Notes on redesigning a minibinder against a Crp/Fnr family regulator

The target is a putative transcriptional regulator of the Crp/Fnr family, from bacteria.
Target sequence: MRIHLKNTLLFQNVDEDTIKKIESFTTDHKVSKDNIVFYEGDEPKYLYLLVKGVIKLYKTSSSHKEIVLKYFHENELIGEVANFENIPYPATAKAYSDVEFLKVDFEKLKEVIFLNPSLAFNIQTSLIKKIKNLENIISTNLVLDSKERVAKYIYSHSDDFFETKNIEIAEILGVSPETLSRILKFFKDNGIINIKKKYIDKETLSNYF
Starting binder, 78 residues: SNDPEEALRRLRGLPIGSQAQVANYFEGFLEAKDDEQMEAIEEELRAYLMKRPGFSEEDASRFTDILAELAEKVKRRR

Predicted complex (target, then binder):
């Protein structure tokens, strides 16, 4: 049974002639649970597209225990970084369930990518999506951590907070002046501090740390 | 001494393929169920980063520790 590449997200909006070319160097595989897909240290040759089931990526400990690094699920690419960087696979991939996947010859795929901007864009978009998720998580937690530090500072320095220059507070706390300004605006807009009245709602402020 | 934005700067300083690989390791941290899994992923990420131009062992360890701690914070919220 052949998987139709055009129905996958990676190959959407790619013309039929290009899809047929990719199909000529792509093979469909069904592998039973517990069988190896590739070994740590194998030369990267194939890009794997998981269609059904779960693959685990793992290393073996000195006590011969399998330590899982990541589980891959349907529609995920496996081995993309190893192939793009031309480095050996960093860990062993094993079918964690019965799996079906596509093996795409990477050297031939690179030639097609070079000639097909839509395919290049789809691959870049897939990578960017992963990166944006991580980037958003980092940014959100940096703001939360900074808000906590600013709140603790105001609480602990309530007697002289209003007389201390913002640039000095930013330096003490290890936050940018722009970040400090945004957090102070948040506390002002929510009535937690009032600069004109030199007022601090310490009870509400303490909920931030 | 640490700039609270250092992790984001370090991520953005990597080539896009390396940023995606860091994201793969981060997803592994989110899925990890015990300290042994966390430590194994930390070791692999640290080793990966040390092979990047401009990454010392200390830089790789610090960035890895930041990401591991971040993943733990995210898991506690969920």
């Amino acid at each position: 049974m052949r998987i139709h590449l055009k129905n996958t997200l990676l190959f959407q909006n790619v013309d039929e002639d290009t899809i047929k070319k990719i199909e000529s160097f792509t093979t469909d595989h069904k592998v039973s649970k517990d069988n190896i897909v590739f070994y740590e240290g194998d030369e990267p040759k194939y890009l794997y597209l998981l269609v059904k089931g779960v693959i685990k990526l793992y290393k073996t400990s000195s006590s011969h225990k399998e330590i899982v690094l990541k589980y891959f699920h349907e529609n995920e690419l496996i081995g993309e970084v190893a192939n793009f960087e031309n480095i050996p696979y960093p860990a062993t991939a094993k079918a964690y369930s019965d799996v079906e996947f596509l093996k795409v010859d990477f050297e031939k795929l690179k030639e097609v990518i070079f000639l097909n901007p839509s395919l290049a864009f789809n691959i870049q978009t897939s990578l960017i999506k992963k990166i944006k998720n991580l980037e958003n998580i980092i940014s959100t937690n940096l703001v939360l951590d900074s808000k906590e530090r600013v709140a603790k500072y105001i609480y602990s320095h309530s007697d002289d907070f209003f007389e201390t220059k913002n640039i000095e507070i930013a330096e003490i706390l290890g936050v940018s002046p722009e970040t400090l300004s945004r957090i102070l605006k948040f506390f002002k807009d929510n009535g937690i501090i009032n600069i004109k009245k030199k007022y601090i709602d310490k009870e509400t402020l303490s909920n931030y740390f | 001494s640490n700039d609270p934005e250092e992790a984001l700067r370090r991520l953005r300083g990597l080539p896009i393929g390396s940023q995606a690989q860091v994201a793969n390791y981060f997803e592994g941290f989110l899925e990890a169920k015990d300290d042994e899994q966390m430590e194994a992923i930390e070791e692999e990420l640290r080793a990966y980063l040390m092979k990047r131009p401009g990454f010392s062992e200390e830089d790789a360890s610090r960035f890895t520790d930041i990401l591991a701690e971040l993943a733990e914070k995210v898991k506690r919220r969920r």
Every structure below, and every statement that a change helps or hurts binding, comes from computation and has not been checked by measurement.

The first round makes three changes on helix 2 of the binder, Q21I/E27M/E31F. In the parent, meaning the best design so far, Q21 packs against the target's V81. E27 forms a salt bridge with the target's K70, although the like-charged E76 is close by, and E31 hydrogen-bonds to the backbone of the target's Y71 while also resting on that residue. Predicted binding is far weaker, so the parent stays as it is. The model no longer places the binder with confidence, which means no new contacts can be read. One plausible reason is the loss of two acidic side chains from a spot where the target offers K70.

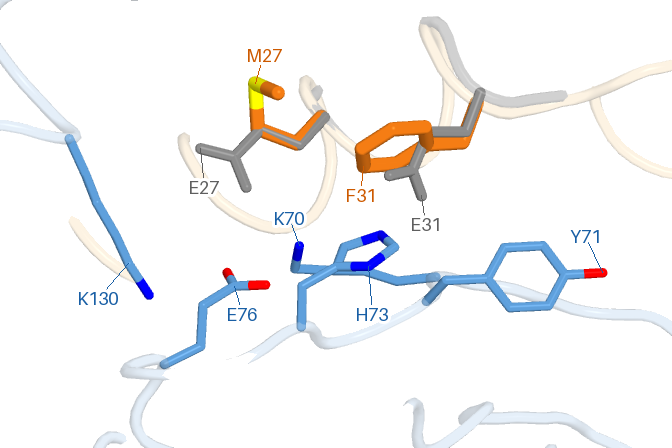
Close-up of E31F and E27M laid onto the parent's pose, with old side chains gray, new ones orange, and the target's K70, Y71, H73, E76 and K130 in blue. Here and below, any dashes link polar atoms that lie close in one sampled model; the discussion ignores those that don't recur across predictions.

Round two tries L11Y/E27R/E31N. L11 sits on helix 1 and packs against the target's L134; E27 and E31 hold K70 and Y71 as before. The modelled interface deteriorates badly, and the parent is kept. Y11 actually reaches more of the target, touching L134, E135 and I138 and hydrogen-bonding to the backbone of I131. R27, however, now lies near two like charges, K70 and K130, and N31 makes only slight contact with L69. Repulsion around R27 probably contributes, though three changes made together cannot be separated.

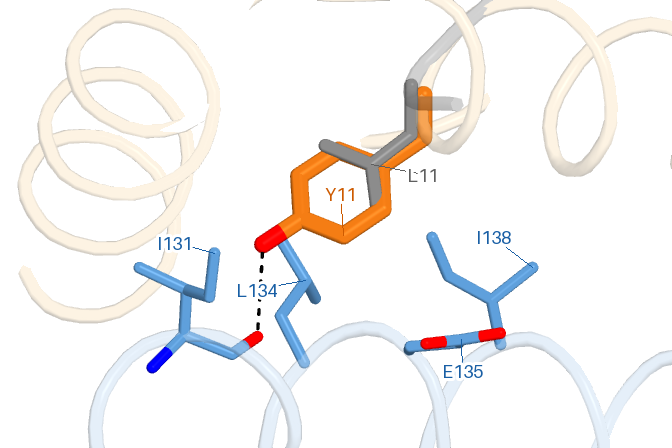
Close-up of L11Y, with the target's I131, L134, E135 and I138.

Round three is L8I/N24S/E27R. L8, on helix 1, packs on the target's E135 and I138. N24, on helix 2, lies against K70 and hydrogen-bonds to E80 and K130, and E27 bridges to K70. Predicted affinity falls sharply, and the parent survives again. I8 keeps I138 but loses E135, while S24 keeps a single hydrogen bond, now to K70. R27 gains a salt bridge with E76 but crowds the like-charged K70. The shorter S24 and the reversed charge at 27 are both likely costs, and the round does not say which matters more.

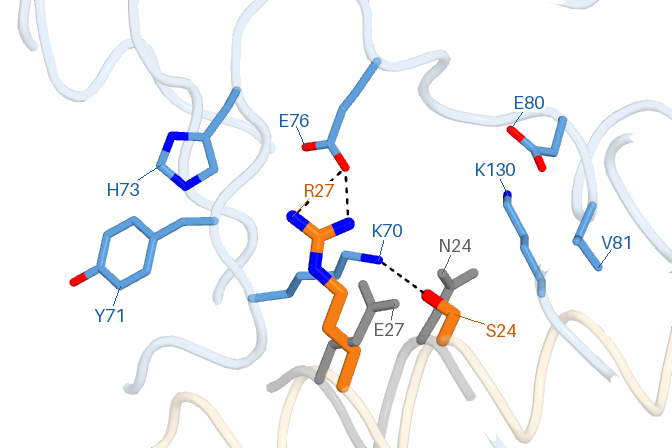
Close-up of E27R and N24S, with the target's K70, Y71, H73, E76, E80, V81 and K130.

Round four pairs L11K with R77N. L11 packs on the target's L134; R77, near the end of helix 4, hydrogen-bonds to N141 and packs on L144. Predicted binding is weaker, and neither change is carried forward. K11 does find a partner, a salt bridge with E135, but its contact with L134 is gone, and N77 has no steady contact at all. A likely reading is that one new charge pair does not repay the lost contacts at both ends.

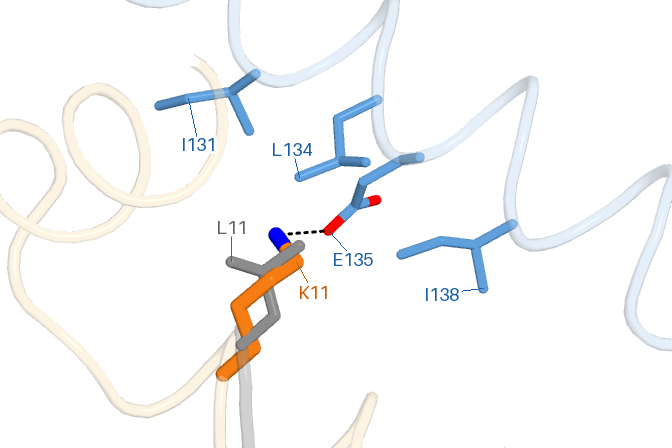
Close-up of L11K, with the target's I131, L134, E135 and I138.

Round five is a single change, K73N, on helix 4. K73 forms a salt bridge with the target's D145. The modelled interface deteriorates, and K73 stays. N73 is neutral and only grazes N141. Because nothing else changes, this is a fairly clean hint that the positive charge facing D145 is worth having.

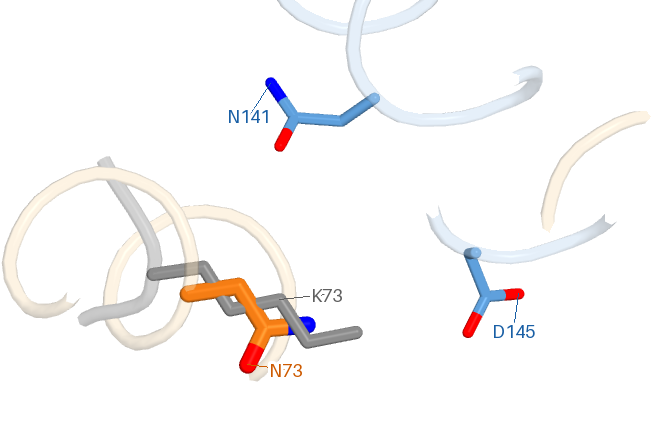
Close-up of K73N, with the target's N141 and D145.

Round six is also single: V74I, next door on helix 4. V74 makes only marginal contact with the target's I137 and N141. Predicted affinity falls, and the parent stands. I74 packs more firmly on N141, yet the binder's N24, over on helix 2, loses its hydrogen bond to E80. The contacts near the change do not explain the result.

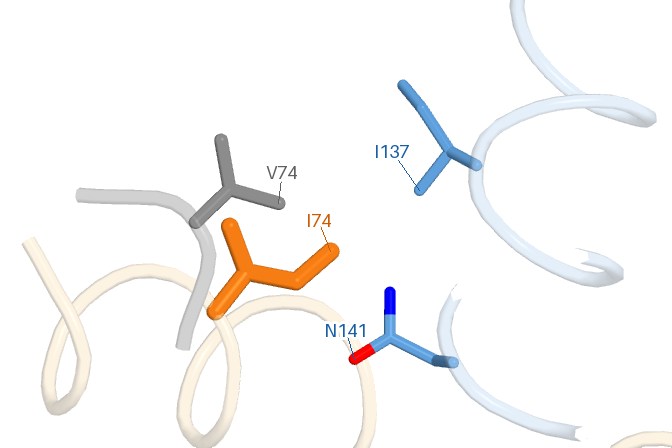
Close-up of V74I, with the target's I137 and N141.

Round seven joins L8K with L67R. L8 packs on the target's E135 and I138, and L67, at the start of helix 4, brushes I138. Predicted binding is weaker, so both leucines remain. K8 stays against E135 and hydrogen-bonds to S139 but gives up I138, while R67 touches nothing steadily. Some packing appears elsewhere, but E31 lets go of Y71. Swapping greasy side chains for charged ones beside I138 is a reasonable suspect.

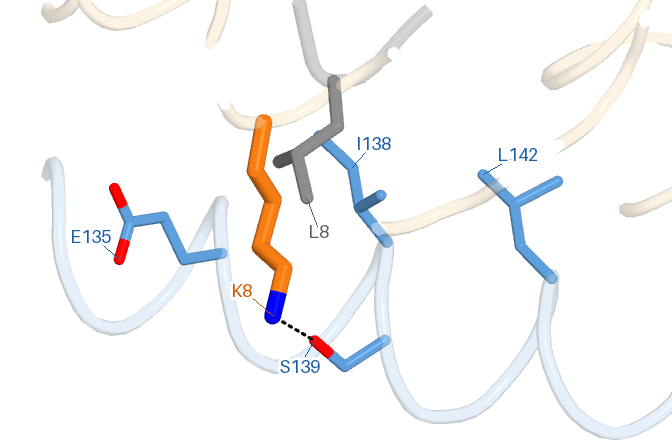
Close-up of L8K, with the target's E135, I138, S139 and L142.

Round eight combines L11A and K73V. L11 covers the target's L134, and K73 bridges to D145. The modelled interface deteriorates, and the parent is unchanged. A11 is too short to hold any steady contact, and V73 merely skims N141. The missing charge at 73 may be enough by itself, given round five, so the share due to L11A stays open.

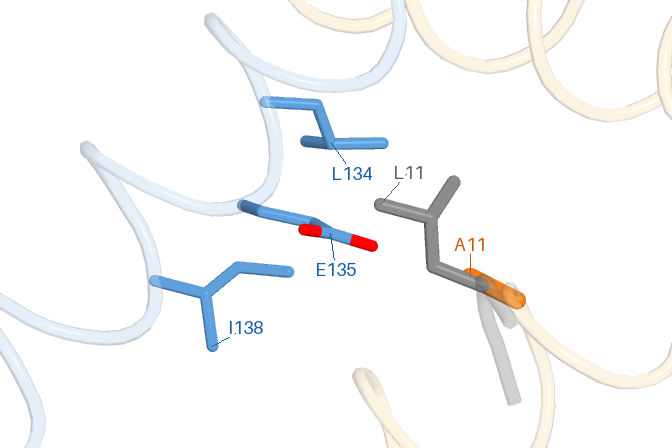
Close-up of L11A, with the target's L134, E135 and I138.

Round nine changes one residue, Q21M, on helix 2, where Q21 packs on the target's V81. Predicted affinity falls, and Q21 is retained. M21 still packs on V81, so the local contact survives; what disappears is the hydrogen bond between the binder's N24 and E80. That loss may matter, but the contacts give only a partial explanation.

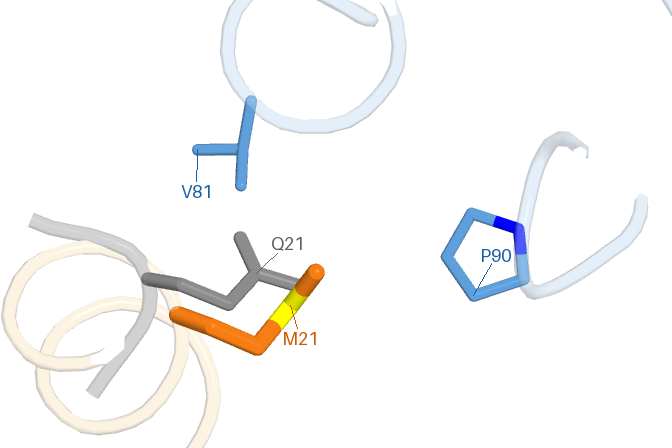
Close-up of Q21M, with the target's V81 and P90.

Round ten is I16L, at the start of helix 2, where I16 packs on the target's I128 and I131. Predicted binding is essentially unchanged, and the parent keeps its isoleucine. L16 holds I131 but not I128. The two side chains are equally greasy and nearly the same size, which fits so small an effect.

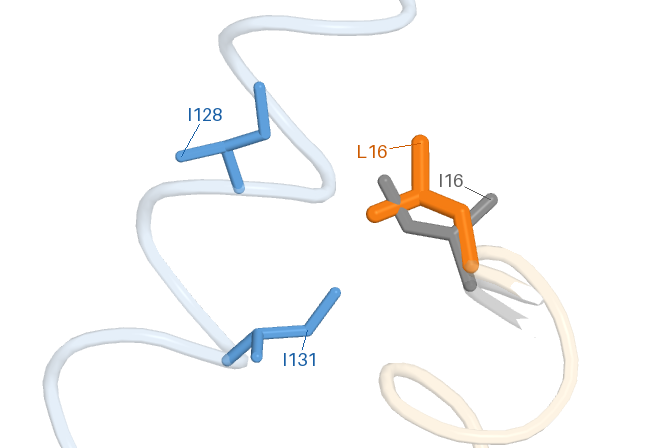
Close-up of I16L, with the target's I128 and I131.

Round eleven enlarges three helix 2 residues, I16F/A20I/E27Y. I16 packs on I128 and I131, A20 on L127 and I131, and E27 bridges to K70. Predicted binding is weaker, and none of the three is kept. F16 adds L127 to its contacts and I20 adds E80 and V81, while Y27 packs on K70 without a charge to offer. Meanwhile N24 loses its hydrogen bonds to both E80 and K130. The extra greasy contact probably fails to cover these polar losses, though no single change can be blamed.

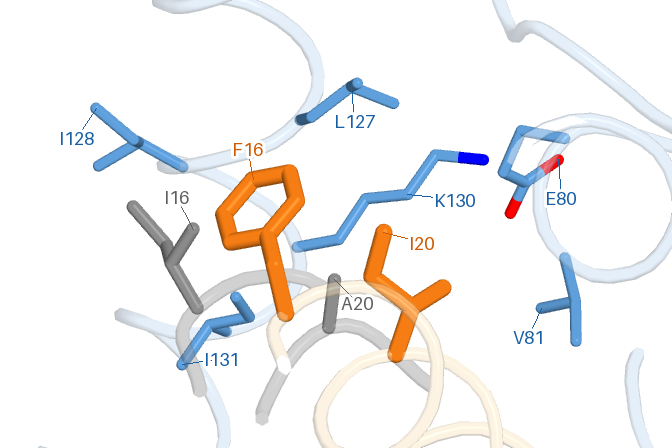
Close-up of A20I and I16F, with the target's E80, V81, L127, I128, K130 and I131.

Round twelve is I16V/I41G/L70S, spread over helices 2, 3 and 4. I16 packs on I128 and I131, I41 on L69, and L70 on I137, I138 and N141. The modelled interface deteriorates, and the parent holds. V16 now meets L127 instead, G41 hardly reaches L69, and the backbone of S70 hydrogen-bonds to N141 while the greasy packing there is gone. Trimming hydrophobic side chains at three places is the likely cause as a whole.

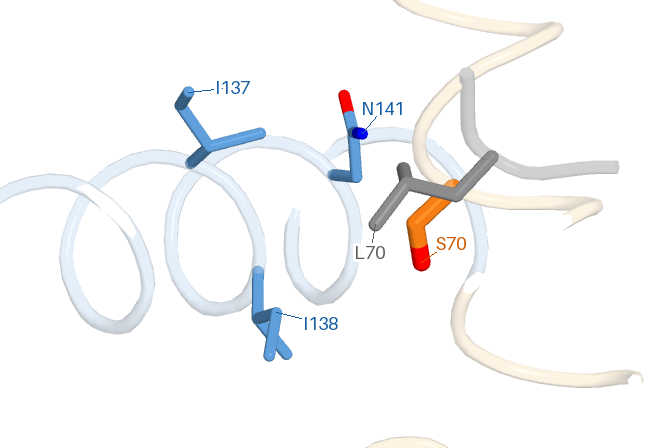
Close-up of L70S, with the target's I137, I138 and N141.

Round thirteen is A20V alone, in the middle of helix 2, where A20 packs on the target's L127 and I131. Predicted binding is stronger, and the design with V20 becomes the new parent. V20 keeps both contacts and adds V81. A modest increase in greasy bulk seems to suit this pocket of aliphatic residues, and here the credit belongs to one change.

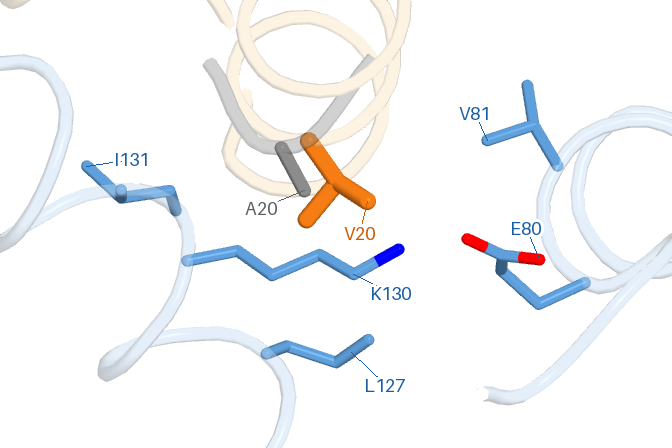
Close-up of A20V, with the target's E80, V81, L127, K130 and I131.

Round fourteen starts from that design and makes V20T/E44D/V74A. V20 packs on V81, L127 and I131; E44, on helix 3, packs on K59 and L69 and bridges to K59; V74 has only marginal contact. Predicted affinity falls, and V20 stays. T20 keeps V81 alone, D44 keeps its salt bridge but loses L69, and A74 still barely meets I137. Threonine is about valine's size but more polar, so it probably suits the greasy surroundings less well.

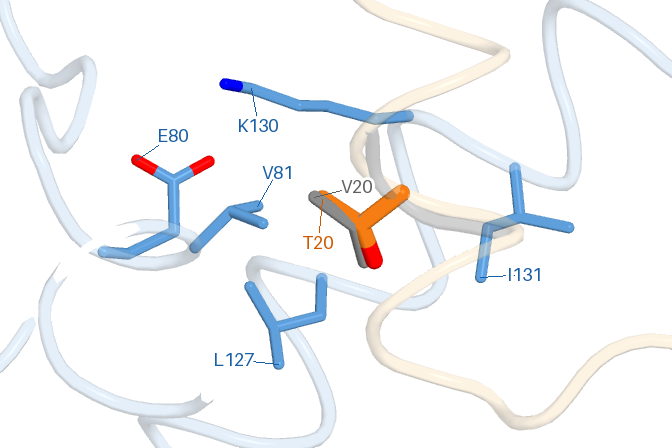
Close-up of V20T, with the target's E80, V81, L127, K130 and I131.

Round fifteen is N24P/A40D. N24 lies on K70 and hydrogen-bonds to E80 and K130; A40, on helix 3, packs on I67. The modelled interface deteriorates severely, and the parent remains. The binder is no longer placed with confidence, so there are no new contacts to discuss. Proline tends to disrupt the middle of a helix, which is a likely part of the trouble, but A40D is not tested apart from it.

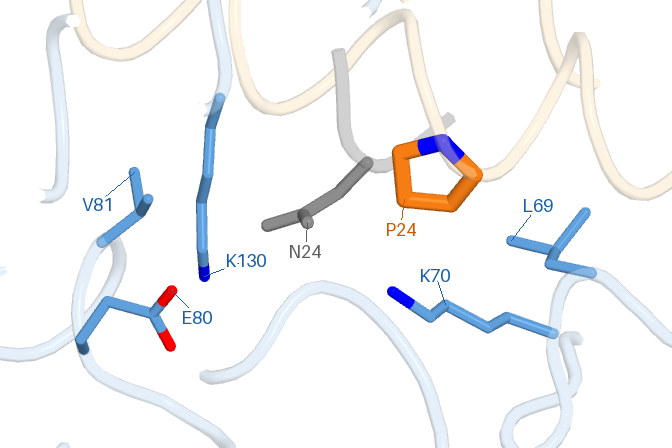
Close-up of N24P, with the target's L69, K70, E80, V81 and K130.

Round sixteen is E44K/R77M. E44 packs on K59 and L69 and bridges to K59, while R77 in this parent hydrogen-bonds to N141, packs on L144 and forms a salt bridge with D145. Predicted binding is far weaker, and both changes are dropped. K44 pairs instead with the target's E40, keeps L69 and hydrogen-bonds to the backbone of P90; M77 retains only L144. Giving up two attractive charge pairs, with K59 and with D145, is the plainest candidate reason.

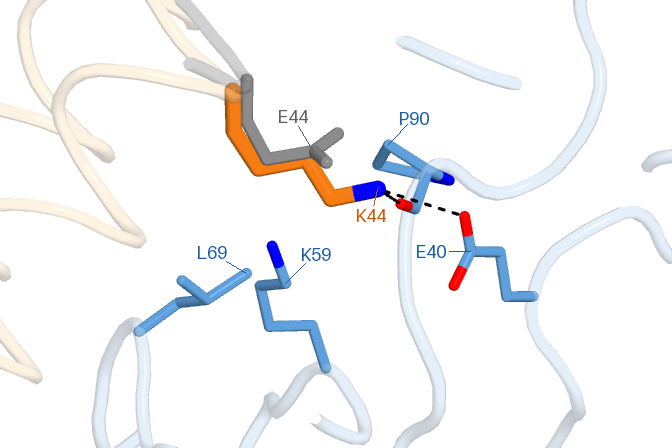
Close-up of E44K, with the target's E40, K59, L69 and P90.

Round seventeen is D3A/I16F/E44V. D3, on helix 1, has no steady contact with the target; I16 packs on I131; E44 packs on K59 and L69 and bridges to K59. The modelled interface improves, and all three changes enter the new parent. A3 still touches nothing steadily, F16 spans L127, I128 and I131, and V44 keeps its packing on K59 and L69 without the salt bridge. The broader greasy contact of F16 is a likely contributor, but the three are not separated.

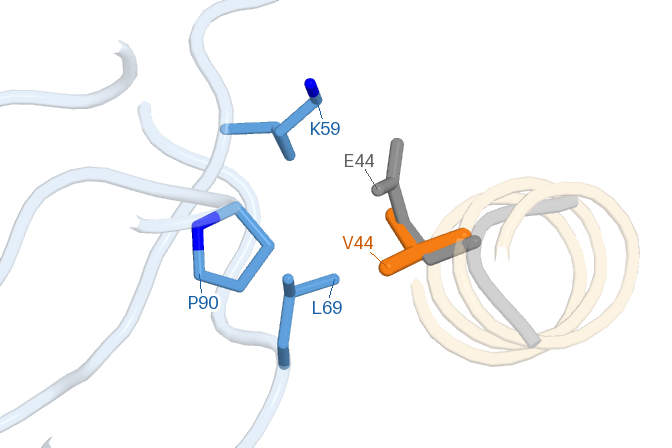
Close-up of E44V, with the target's K59, L69 and P90.

Round eighteen is G17L/A40V. G17, near the start of helix 2, barely meets V81 and E85, and A40 packs on I67. Predicted affinity rises, and both changes are carried forward. L17 packs on F84 and E85, while V40 holds I67 and adds K59. Larger greasy side chains probably fill space that glycine and alanine leave open, though the gain cannot be divided between them.

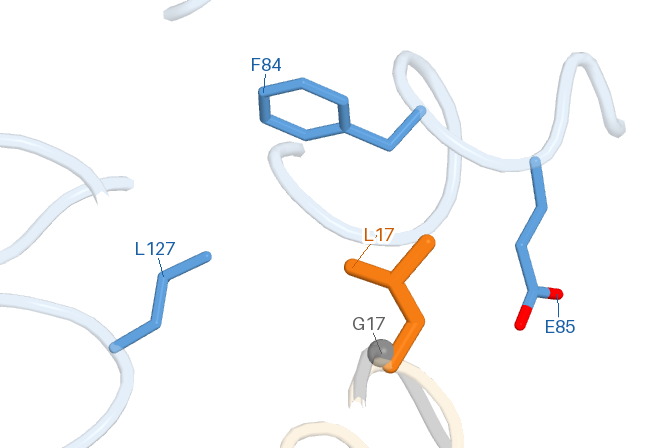
Close-up of G17L, with the target's F84, E85 and L127.

The best design overall is therefore the one from round eighteen, carrying D3A, I16F, G17L, A20V, A40V and E44V. Its predicted binding is far stronger than that of the starting design.
Best design: SNAPEEALRRLRGLPFLSQVQVANYFEGFLEAKDDEQMEVIEEVLRAYLMKRPGFSEEDASRFTDILAELAEKVKRRR

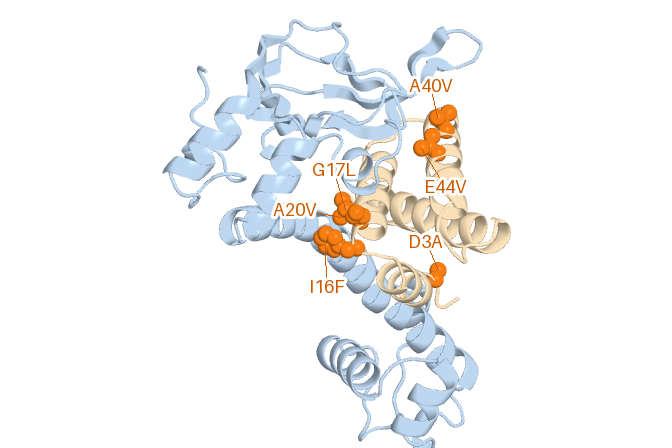
The whole modelled complex, target pale blue and binder pale orange, with side chains that differ from the start as orange spheres.

What does this target want from a binder? The predictions favor a greasy face on helix 2, set against the target's L127, I128, I131 and V81. Position 20 gives the clearest lesson: valine beats alanine on its own, while isoleucine and threonine appear only in weaker combinations. Position 16 accepts isoleucine or leucine about equally; phenylalanine appears once in a weaker combination and once in a stronger one, so its value depends on its company or is masked by it. Leucine at 17 and valine at 40 look favorable as a pair.

On helix 1, the predictions favor leucine at 8 and 11, facing I138 and L134. Every replacement tried there comes out weaker, but always alongside other changes.

Polar partners matter at particular places. K73, opposite D145, has the best support, since neutralizing it alone weakens predicted binding. E27 opposite K70, E31 at Y71, N24 near E80 and K130, and R77 at N141 are all best left alone on this evidence, though each was changed only in company. Position 44 is a useful caution: valine sits in a stronger combination despite losing a salt bridge, whereas lysine sits in a much weaker one. Contact with K59 and L69 may count for more there than a negative charge.

The things to avoid, as far as the predictions go, are positive charge beside K70, proline within helix 2, and charged or shortened side chains where the binder meets the target's greasy helix. Nor is extra bulk safe everywhere: Q21M and V74I each weaken predicted binding alone, even though both still touch the target.